# Reading a minibinder interface on a thioredoxin family protein

Our target is a thioredoxin family protein from Ignavibacteriota, possibly just one domain of it. The site we will look at spans several loops and parts of the neighboring helices.

Here is the target: MTWINDDYSLALSEAQKSGKPIFVDFTGYTCTNCRWIERNMYSQPEVIELLKKYVTVQLHTDRRDDVNRRNRQMQIDRLNSIDLPTFVLFTPEDSLIAVTVFTRDVEKFTTFLKAGLAD

And here is our starting point, a 94-residue minibinder: QNYNYDAYELRNAFAEAAEEYPGYEEVGKMVNGAILKMLKNGYSDEQMDEFAKAMLEVAGDREALRKFFDENFPDIKYSEEGFDAFYDIMKKLQ

Computed backbone of the complex, before any changes:
């Protein structure tokens, strides 16, 4: 499974080409809960199969460079939030579908991922 | 002891503690709300770091910490239980 890193515009372009929705992981370099998700949630077989149906992108937000500042500003503009990790589903047309936050509950997370795949 | 936290590292420490202690959910709202308000008011990263440092310097005195928070964020509401969690975490990070 291939992740786009720090480039939402590229993720949106790929989504428009493929017709797939977008899964965004708003994350951080010093975020312990973000590392837990990467190691323990994204490795679950049922989560992997759902994530393959998305264009997947991670957006880092907790550093002072221009990339992190733009990603953080997107989170503020779209969600009015700086919580980490935060997960968002967008259409290929850049419309927000759903938002969820940190959870260790695989069923809650897979239910969230299914919401972006419903017609 | 950890007065060198930047504002985002401090936020991440609070977010981890809030998950570790289910009764501490309100502390996450206090910290994230404060940072979000500073960002919307145009605070630079350095200004936020100086603010976090100043708050940690008073964190050993519960009522000084409350006064500092209330004076700077009068619109952020919290319960006494939420403030107790905030104080506990601030002391640990001090």
């Amino acid at each position: 499974m291939t992740w786009i890193n720090d480039d939402y515009s590229l993720a949106l372009s790929e989504a428009q080409k493929s017709g797939k929705p977008i899964f965004v992981d708003f994350t951080g370099y010093t975020c312990t809960n973000c590392r837990w998700i990467e190691r323990n949630m994204y490795s679950q077989p049922e989560v992997i199969e759902l994530l393959k149906k998305y264009v997947t992108v991670q957006l880092h937000t907790d550093r002072r460079d221009d990339v992190n500042r733009r990603n953080r500003q997107m989170q503020i503009d779209r969600l009015n939030s700086i919580d980490l990790p935060t997960f968002v589903l967008f259409t290929p047309e850049d419309s927000l579908i759903a938002v969820t936050v940190f959870t260790r509950d695989v069923e809650k997370f897979t239910t969230f991922l299914k919401a972006g795949l419903a017609d | 002891q950890n007065y060198n936290y930047d504002a985002y590292e401090l936020r991440n420490a609070f977010a981890e503690a809030a998950e570790e202690y289910p009764g501490y959910e309100e502390v996450g709202k206090m910290v994230n709300g404060a940072i979000l308000k500073m960002l919307k008011n145009g605070y630079s990263d350095e200004q936020m770091d100086e603010f976090a440092k100043a708050m940690l310097e008073v964190a050993g005195d519960r009522e000084a910490l409350r006064k500092f928070f209330d004076e700077n964020f009068p619109d952020i509401k919290y319960s006494e239980e939420g403030f107790d969690a905030f104080y506990d975490i601030m002391k640990k990070l001090q």

The site includes the target's Thr30 through Asn33, a charged region with Asp62, Arg64, Arg69 and Arg72, a stretch from Ile76 to Leu84, and Phe102 and Arg104. Every structure and binding outcome you will meet is computed, not measured.

Each design makes one mutation in the binder and is compared with the template, the best design up to that point.

## 1. Leu39→Ser

We begin in helix 2 with Leu39→Ser, which ranks lower than the template. The leucine only grazes the target's Arg72, Ile76 and Ile82, and serine keeps just a faint touch on Ile76. Even loose nonpolar cover over those isoleucines seems to be worth something.

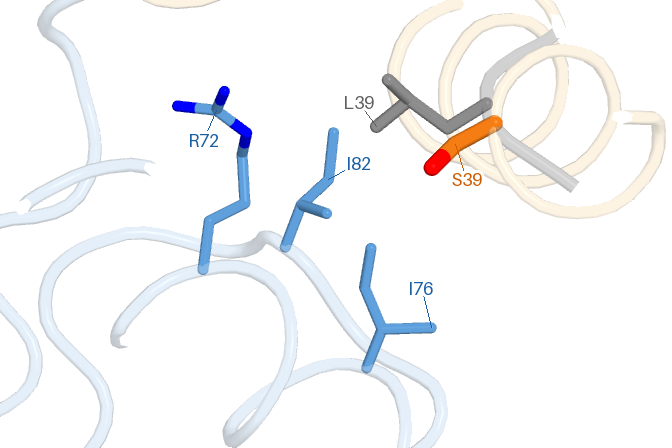
Leu39→Ser beside Arg72, Ile76 and Ile82, with the old side chain in gray, the new one in orange and the target's residues in blue. Each close-up shows one of several predicted models, with close polar atoms joined by dashes; the text goes by what most predictions agree on, which may be fewer bonds.

## 2. Gln47→Arg

Gln47→Arg leaves the ranking about where it was. Neither side chain at this helix 3 position makes lasting contact with the target, which probably explains why the added charge matters so little. We keep the template.

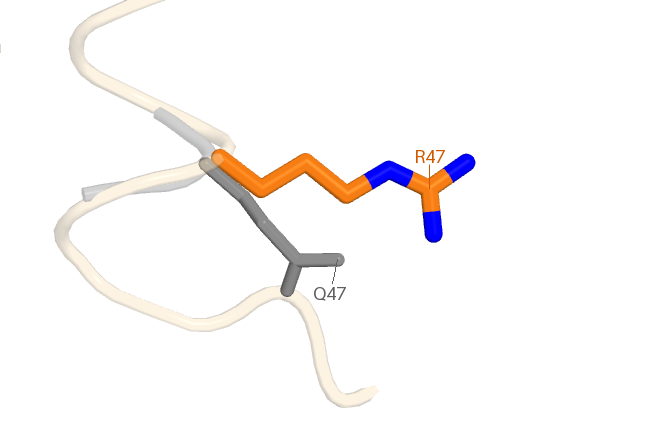
Gln47→Arg, with no target residue near enough to draw.

## 3. Tyr8→Asp

Tyr8→Asp is predicted to be tolerated, without a gain, so the tyrosine stays. In helix 1, it lies against the target's Asp62, Arg64 and Arg72 and hydrogen-bonds to Arg72. Aspartate trades all that for a salt bridge to Arg64.

Elsewhere, the binder gains contacts with Asn33, Ile76 and Ile82 and loses some with Thr30 and Leu84. The exchanges appear to balance.

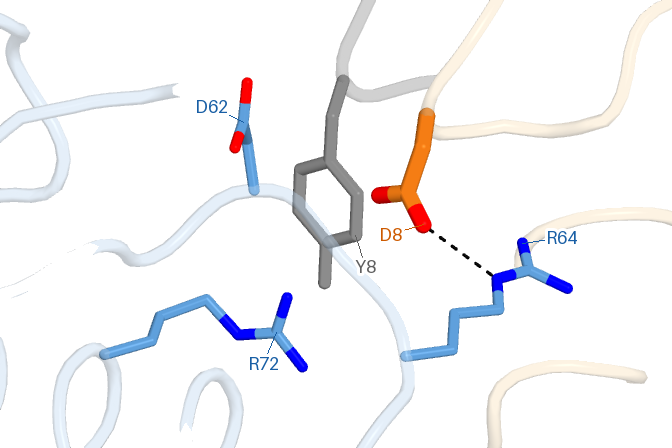
Tyr8→Asp with the target's Asp62, Arg64 and Arg72.

## 4. Ala17→Leu

Ala17→Leu is computed to be favorable, and this design becomes the template. Yet neither alanine nor leucine at this helix 1 position stays in touch with the target, so the contacts do not explain the gain. The larger nonpolar side chain might steady the binder's own fold, but that is a guess.

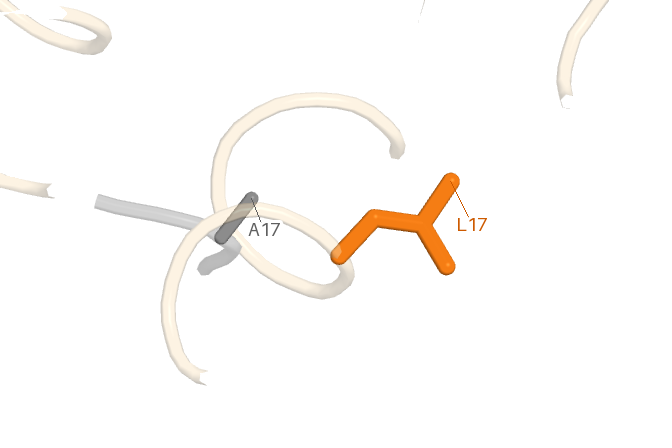
Ala17→Leu, with no target residue within drawing range.

## 5. Tyr8→His

With Tyr8→His, the modelled interface deteriorates sharply. Histidine preserves the packing on the target's Asp62 and Arg72, and the hydrogen bond to Arg72, but lets go of Arg64. The binder's Asp45 also loses its salt bridge to that arginine, and new contacts at Thr32 and Ile76 do not compensate.

Recall that tyrosine and aspartate each engage Arg64. That may matter more here than having a ring.

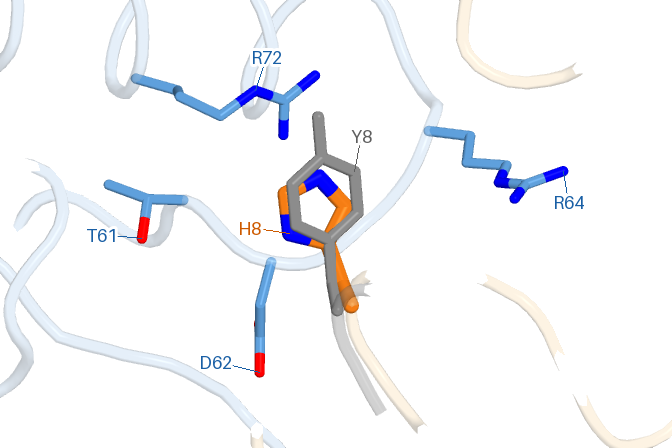
Tyr8→His among the target's Thr61, Asp62, Arg64 and Arg72.

## 6. Asp6→Ser

Asp6→Ser ranks far lower. From a loop near the binder's N-terminus, the aspartate rests against the target's Arg64 and forms a salt bridge with it, while the neutral serine hardly reaches it. The binder's Tyr8 also loses its packing on Arg64, and Asp45 its salt bridge there. Removing one charge seems to loosen the whole arrangement around this arginine.

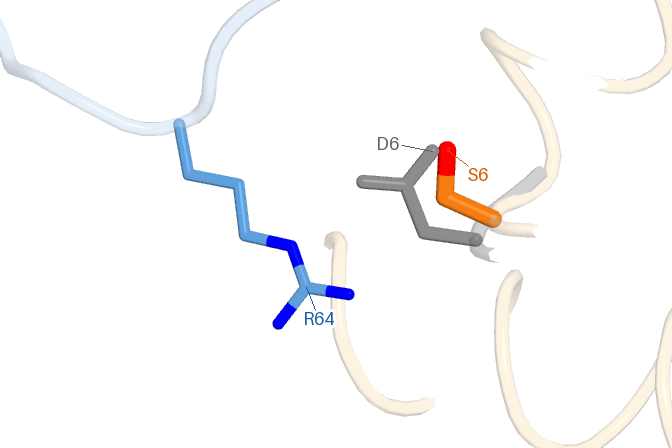
Asp6→Ser next to the target's Arg64.

## 7. Glu19→Lys

Reversing a charge with Glu19→Lys is computed to be roughly neutral, and the template stands. In it, this helix 1 glutamate hydrogen-bonds to the target's Asn33 and forms a salt bridge with Arg104. Lysine keeps the hydrogen bond but brings a positive charge close to Arg104. Since that costs so little, the salt bridge is probably dispensable.

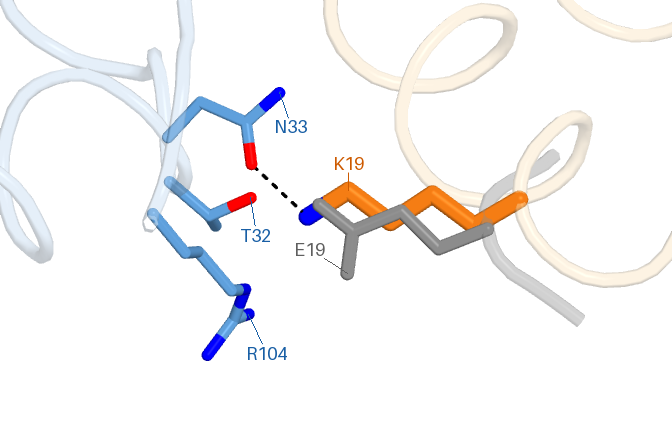
Glu19→Lys with the target's Thr32, Asn33 and Arg104.

## 8. Lys40→Ala

Lys40→Ala is computed to be unfavorable. The lysine, in helix 2, donates a hydrogen bond to the target's Asn80, whereas alanine has no polar group and makes no persistent contact. The binder's Leu36 slips off Asn80 as well. Losing hold of that loop plausibly outweighs the contacts gained at the target's Cys31 and Thr32.

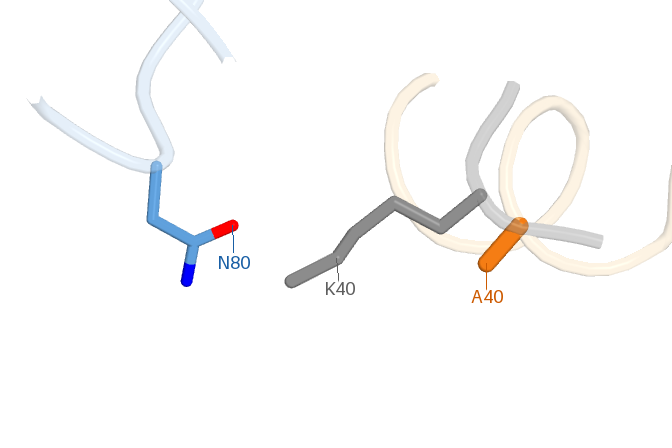
Lys40→Ala facing the target's Asn80.

## 9. Asp49→Asn

The modelled interface deteriorates badly with Asp49→Asn. This helix 3 aspartate forms a salt bridge with the target's Arg64, and asparagine replaces it with a neutral hydrogen bond. The two side chains are almost the same size and shape, so the comparison points to the negative charge itself.

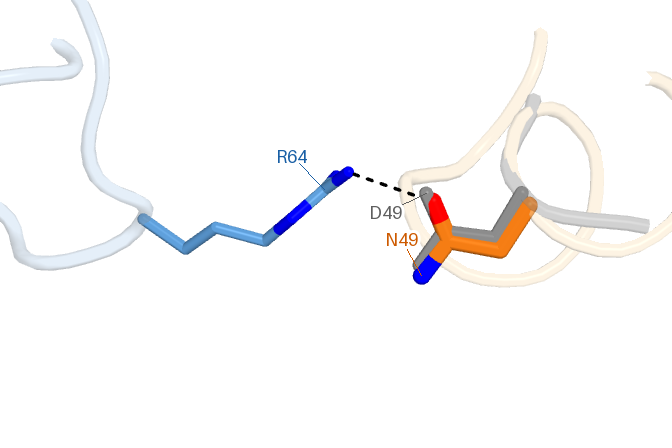
Asp49→Asn beside the target's Arg64.

## 10. Asp45→Thr

Asp45→Thr is predicted to be severely damaging. In the template, this helix 3 aspartate leans on the target's Arg64 and forms salt bridges with Arg64, Arg69 and Arg72. With threonine, the binder has no reliable predicted placement, so we cannot describe new contacts. A hydroxyl is presumably a poor substitute for a carboxylate among so many positive charges.

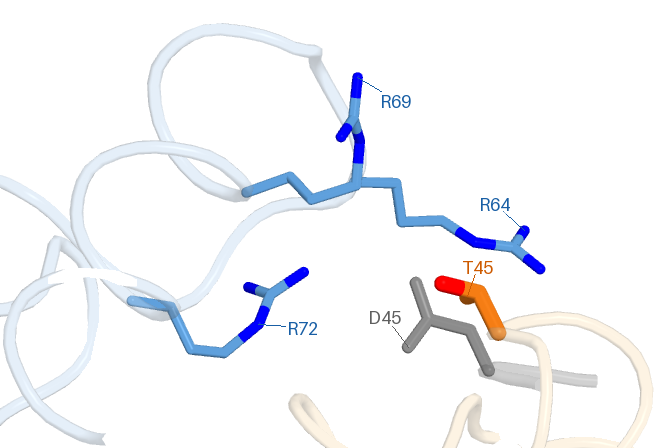
Asp45→Thr with the target's Arg64, Arg69 and Arg72.

## 11. Glu16→Gln

Back in helix 1, Glu16→Gln ranks about level with the template and is not kept. Glutamate packs against the target's Thr32, and glutamine merely brushes it. The binder's Asn32 also stops packing on the target's Asp83. This glutamate has no salt bridge to lose, which may be why neutralizing it is harmless.

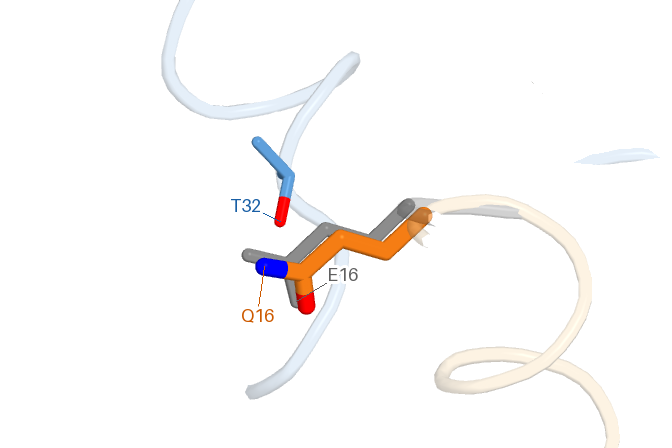
Glu16→Gln near the target's Thr32.

## 12. Glu19→Asp

Glu19→Asp ranks lower. The shorter acid retains the salt bridge to the target's Arg104 but drops the hydrogen bond to Asn33, and the binder's Asp45 loses its salt bridge to Arg72.

Compare lysine, which kept the bond to Asn33 and was tolerated. Together they suggest that reach matters more than charge at this position.

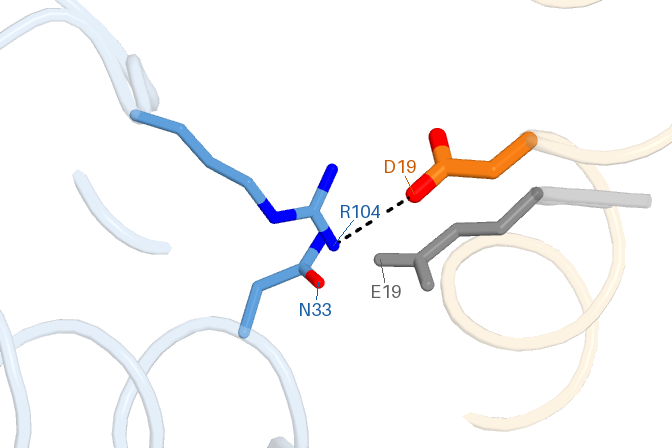
Glu19→Asp with the target's Asn33 and Arg104.

## 13. Leu36→Gln

Leu36→Gln is computed to be strongly unfavorable. In helix 2, the leucine packs against the target's Ile76 and Asn80. Glutamine instead hydrogen-bonds to the backbone of Asn80 and Ile82 and lies against Ser81 and Ile82, while the binder's Lys40 loses its bond to Asn80. New hydrogen bonds, it seems, do not repay the loss of hydrophobic packing on Ile76.

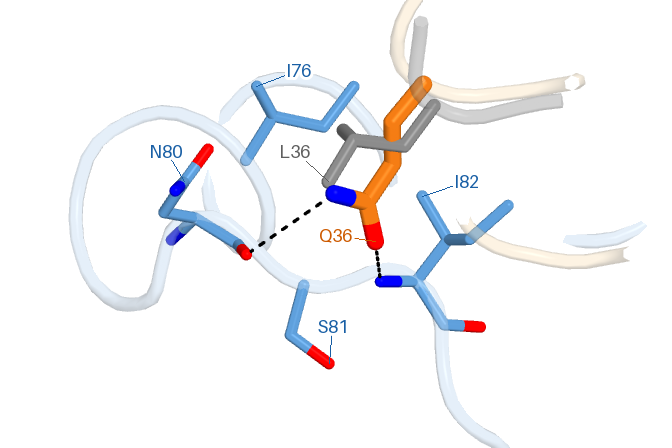
Leu36→Gln among the target's Ile76, Asn80, Ser81 and Ile82.

## 14. Asp45→Pro

Asp45→Pro ranks far below the template. The model settles on no convincing bound arrangement. Proline removes the charge that paired with the target's Arg64, Arg69 and Arg72. It could also disturb helix 3, although the threonine result suggests that losing the acid is enough.

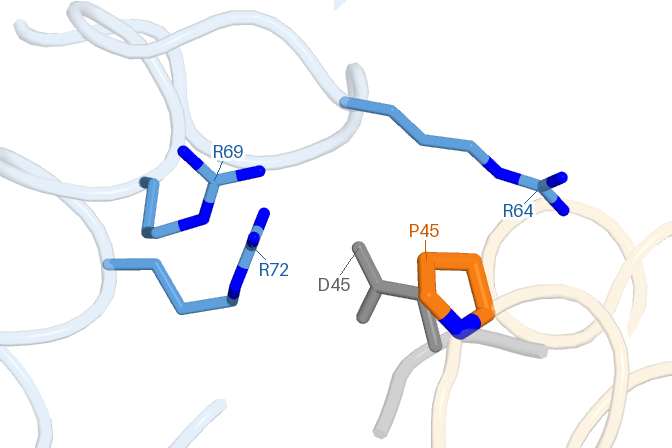
Asp45→Pro near the target's Arg64, Arg69 and Arg72.

## 15. Asp45→Ser

Asp45→Ser is predicted to be highly damaging. Here we do have contacts to inspect: serine still sits against the target's Arg64, but the aspartate's salt bridges are all gone. The binder's Tyr8 also comes off Arg64, and its Asn32 no longer packs on Asp83. Occupying the space without the charge appears insufficient.

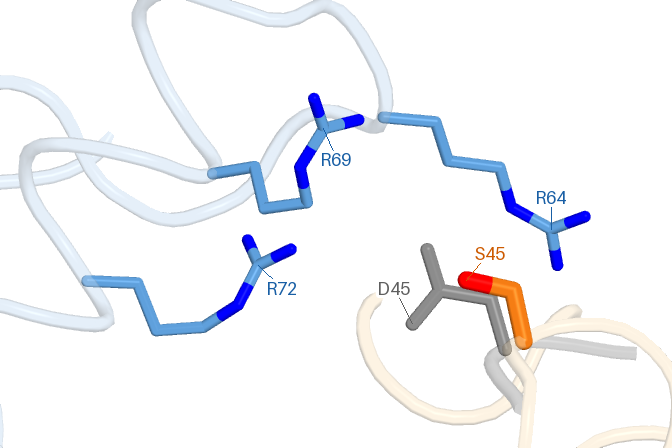
Asp45→Ser alongside the target's Arg64, Arg69 and Arg72.

## 16. Asp45→Lys

For Asp45→Lys, the ranking falls steeply. No trustworthy model of the complex emerges. Lysine would put a positive charge where the aspartate met the target's Arg64, Arg69 and Arg72, so we would expect repulsion. Still, the neutral replacements also fare very poorly, and the common thread is the missing carboxylate.

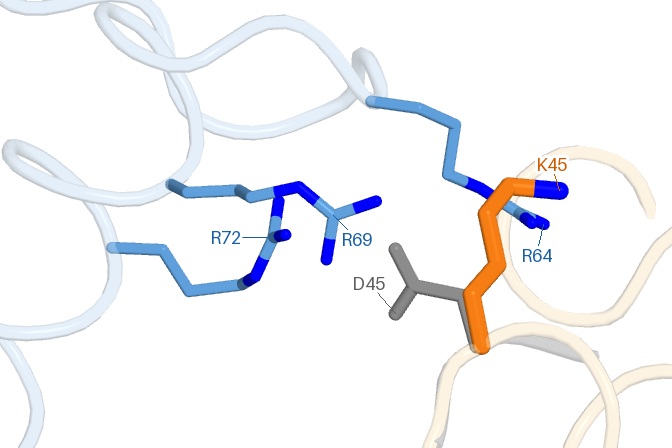
Asp45→Lys laid onto the template's pose, with the target's Arg64, Arg69 and Arg72.

## 17. Asn12→Ser

Asn12→Ser makes the modelled interface deteriorate markedly. From helix 1, asparagine packs on the target's Thr30 and hydrogen-bonds to its side chain, its backbone and Asp62. Serine keeps the bonds to Thr30 but loses the packing and the link to Asp62.

Farther off, the binder's Tyr8 leaves Arg64 and its Glu19 loses the salt bridge to Arg104. By spanning two target loops, the longer amide may hold helix 1 in position.

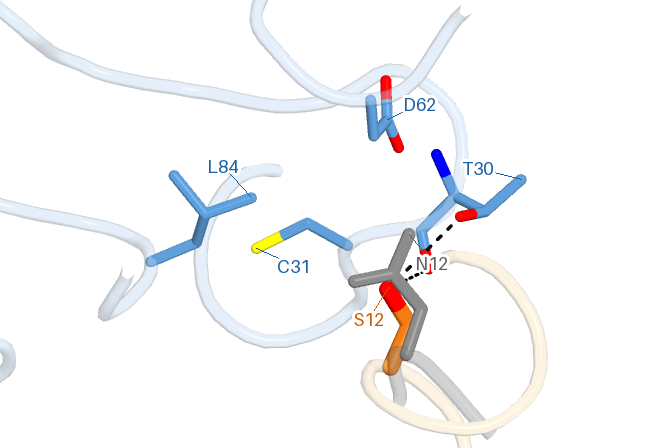
Asn12→Ser with the target's Thr30, Cys31, Asp62 and Leu84.

## 18. Leu36→Ser

Leu36→Ser is computed to be very unfavorable. Where leucine rested on the target's Ile76 and Asn80, the small, polar serine leaves the model unsure how the binder sits at all. Taken with the glutamine result, this suggests the position needs nonpolar bulk.

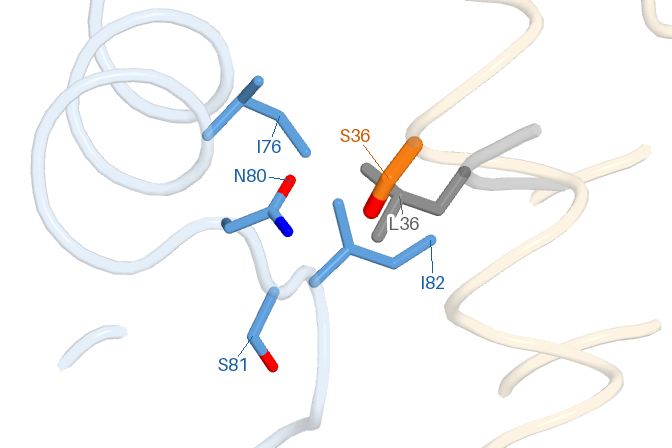
Leu36→Ser facing the target's Ile76, Asn80, Ser81 and Ile82.

## 19. Ile35→Met

Ile35→Met is predicted to be advantageous, and it becomes the template. Both side chains pack on the target's Ile82, so look at their neighbors in helix 2. The binder's Leu39 now packs on Ile76 and Ile82, and Lys40 on Ile76.

Flexible, unbranched methionine may let the helix settle more closely onto this hydrophobic patch. The gain comes even though the binder's Asp45 gives up its salt bridge to Arg64, while keeping those to Arg69 and Arg72.

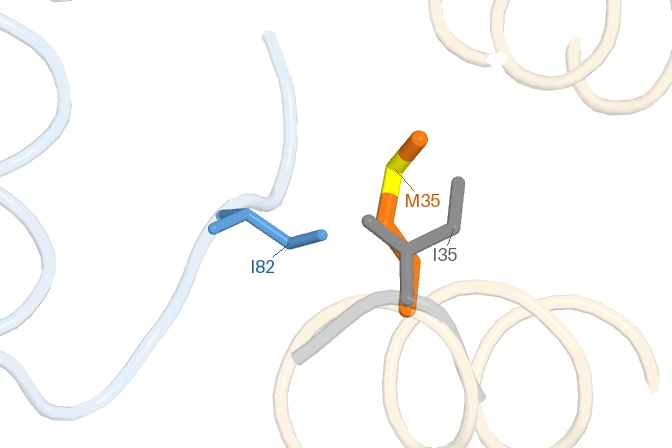
Ile35→Met against the target's Ile82.

## What this target wants from a binder

The best design overall carries Ala17→Leu + Ile35→Met. It ranks far higher than the starting design, and its interface is predicted with confidence.

Here is its sequence: QNYNYDAYELRNAFAELAEEYPGYEEVGKMVNGAMLKMLKNGYSDEQMDEFAKAMLEVAGDREALRKFFDENFPDIKYSEEGFDAFYDIMKKLQ

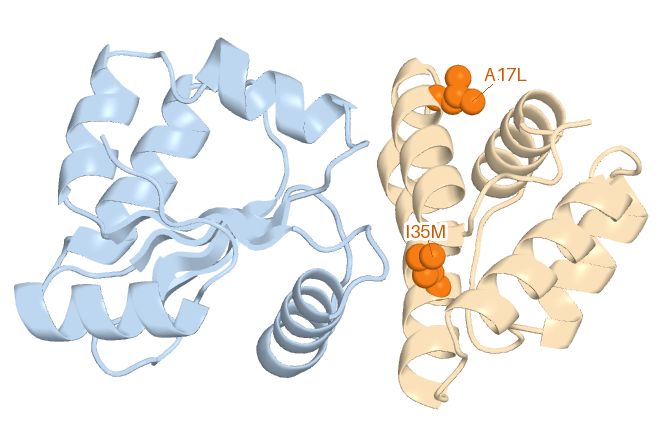
The final complex, with the target in pale blue, the binder in pale orange and the side chains of Ala17→Leu + Ile35→Met as orange spheres.

So what should you take away? First, the predictions favor acids facing the target's arginine cluster: the binder's Asp6 and Asp49 at Arg64, and Asp45 at Arg69 and Arg72. Every replacement tried at these positions is costly, even a neutral look-alike. At binder position 8, tyrosine or aspartate serves, while histidine does not.

Second, they favor nonpolar side chains over the target's Ile76 and Ile82, supplied by the binder's Met35, Leu36 and Leu39, with Lys40 hydrogen-bonding to Asn80. Leucine at binder position 17 also helps, for reasons the interface does not reveal.

Third, they favor polar side chains with enough reach: the binder's Asn12 linking Thr30 and Asp62, and a long residue at position 19 meeting Asn33. Charge seems to matter little at binder positions 16, 19 and 47.

For predicted binding, then, avoid stripping acids from around the arginine cluster, putting polar residues at binder positions 36 and 39, or shortening the side chains at 12, 19 and 40.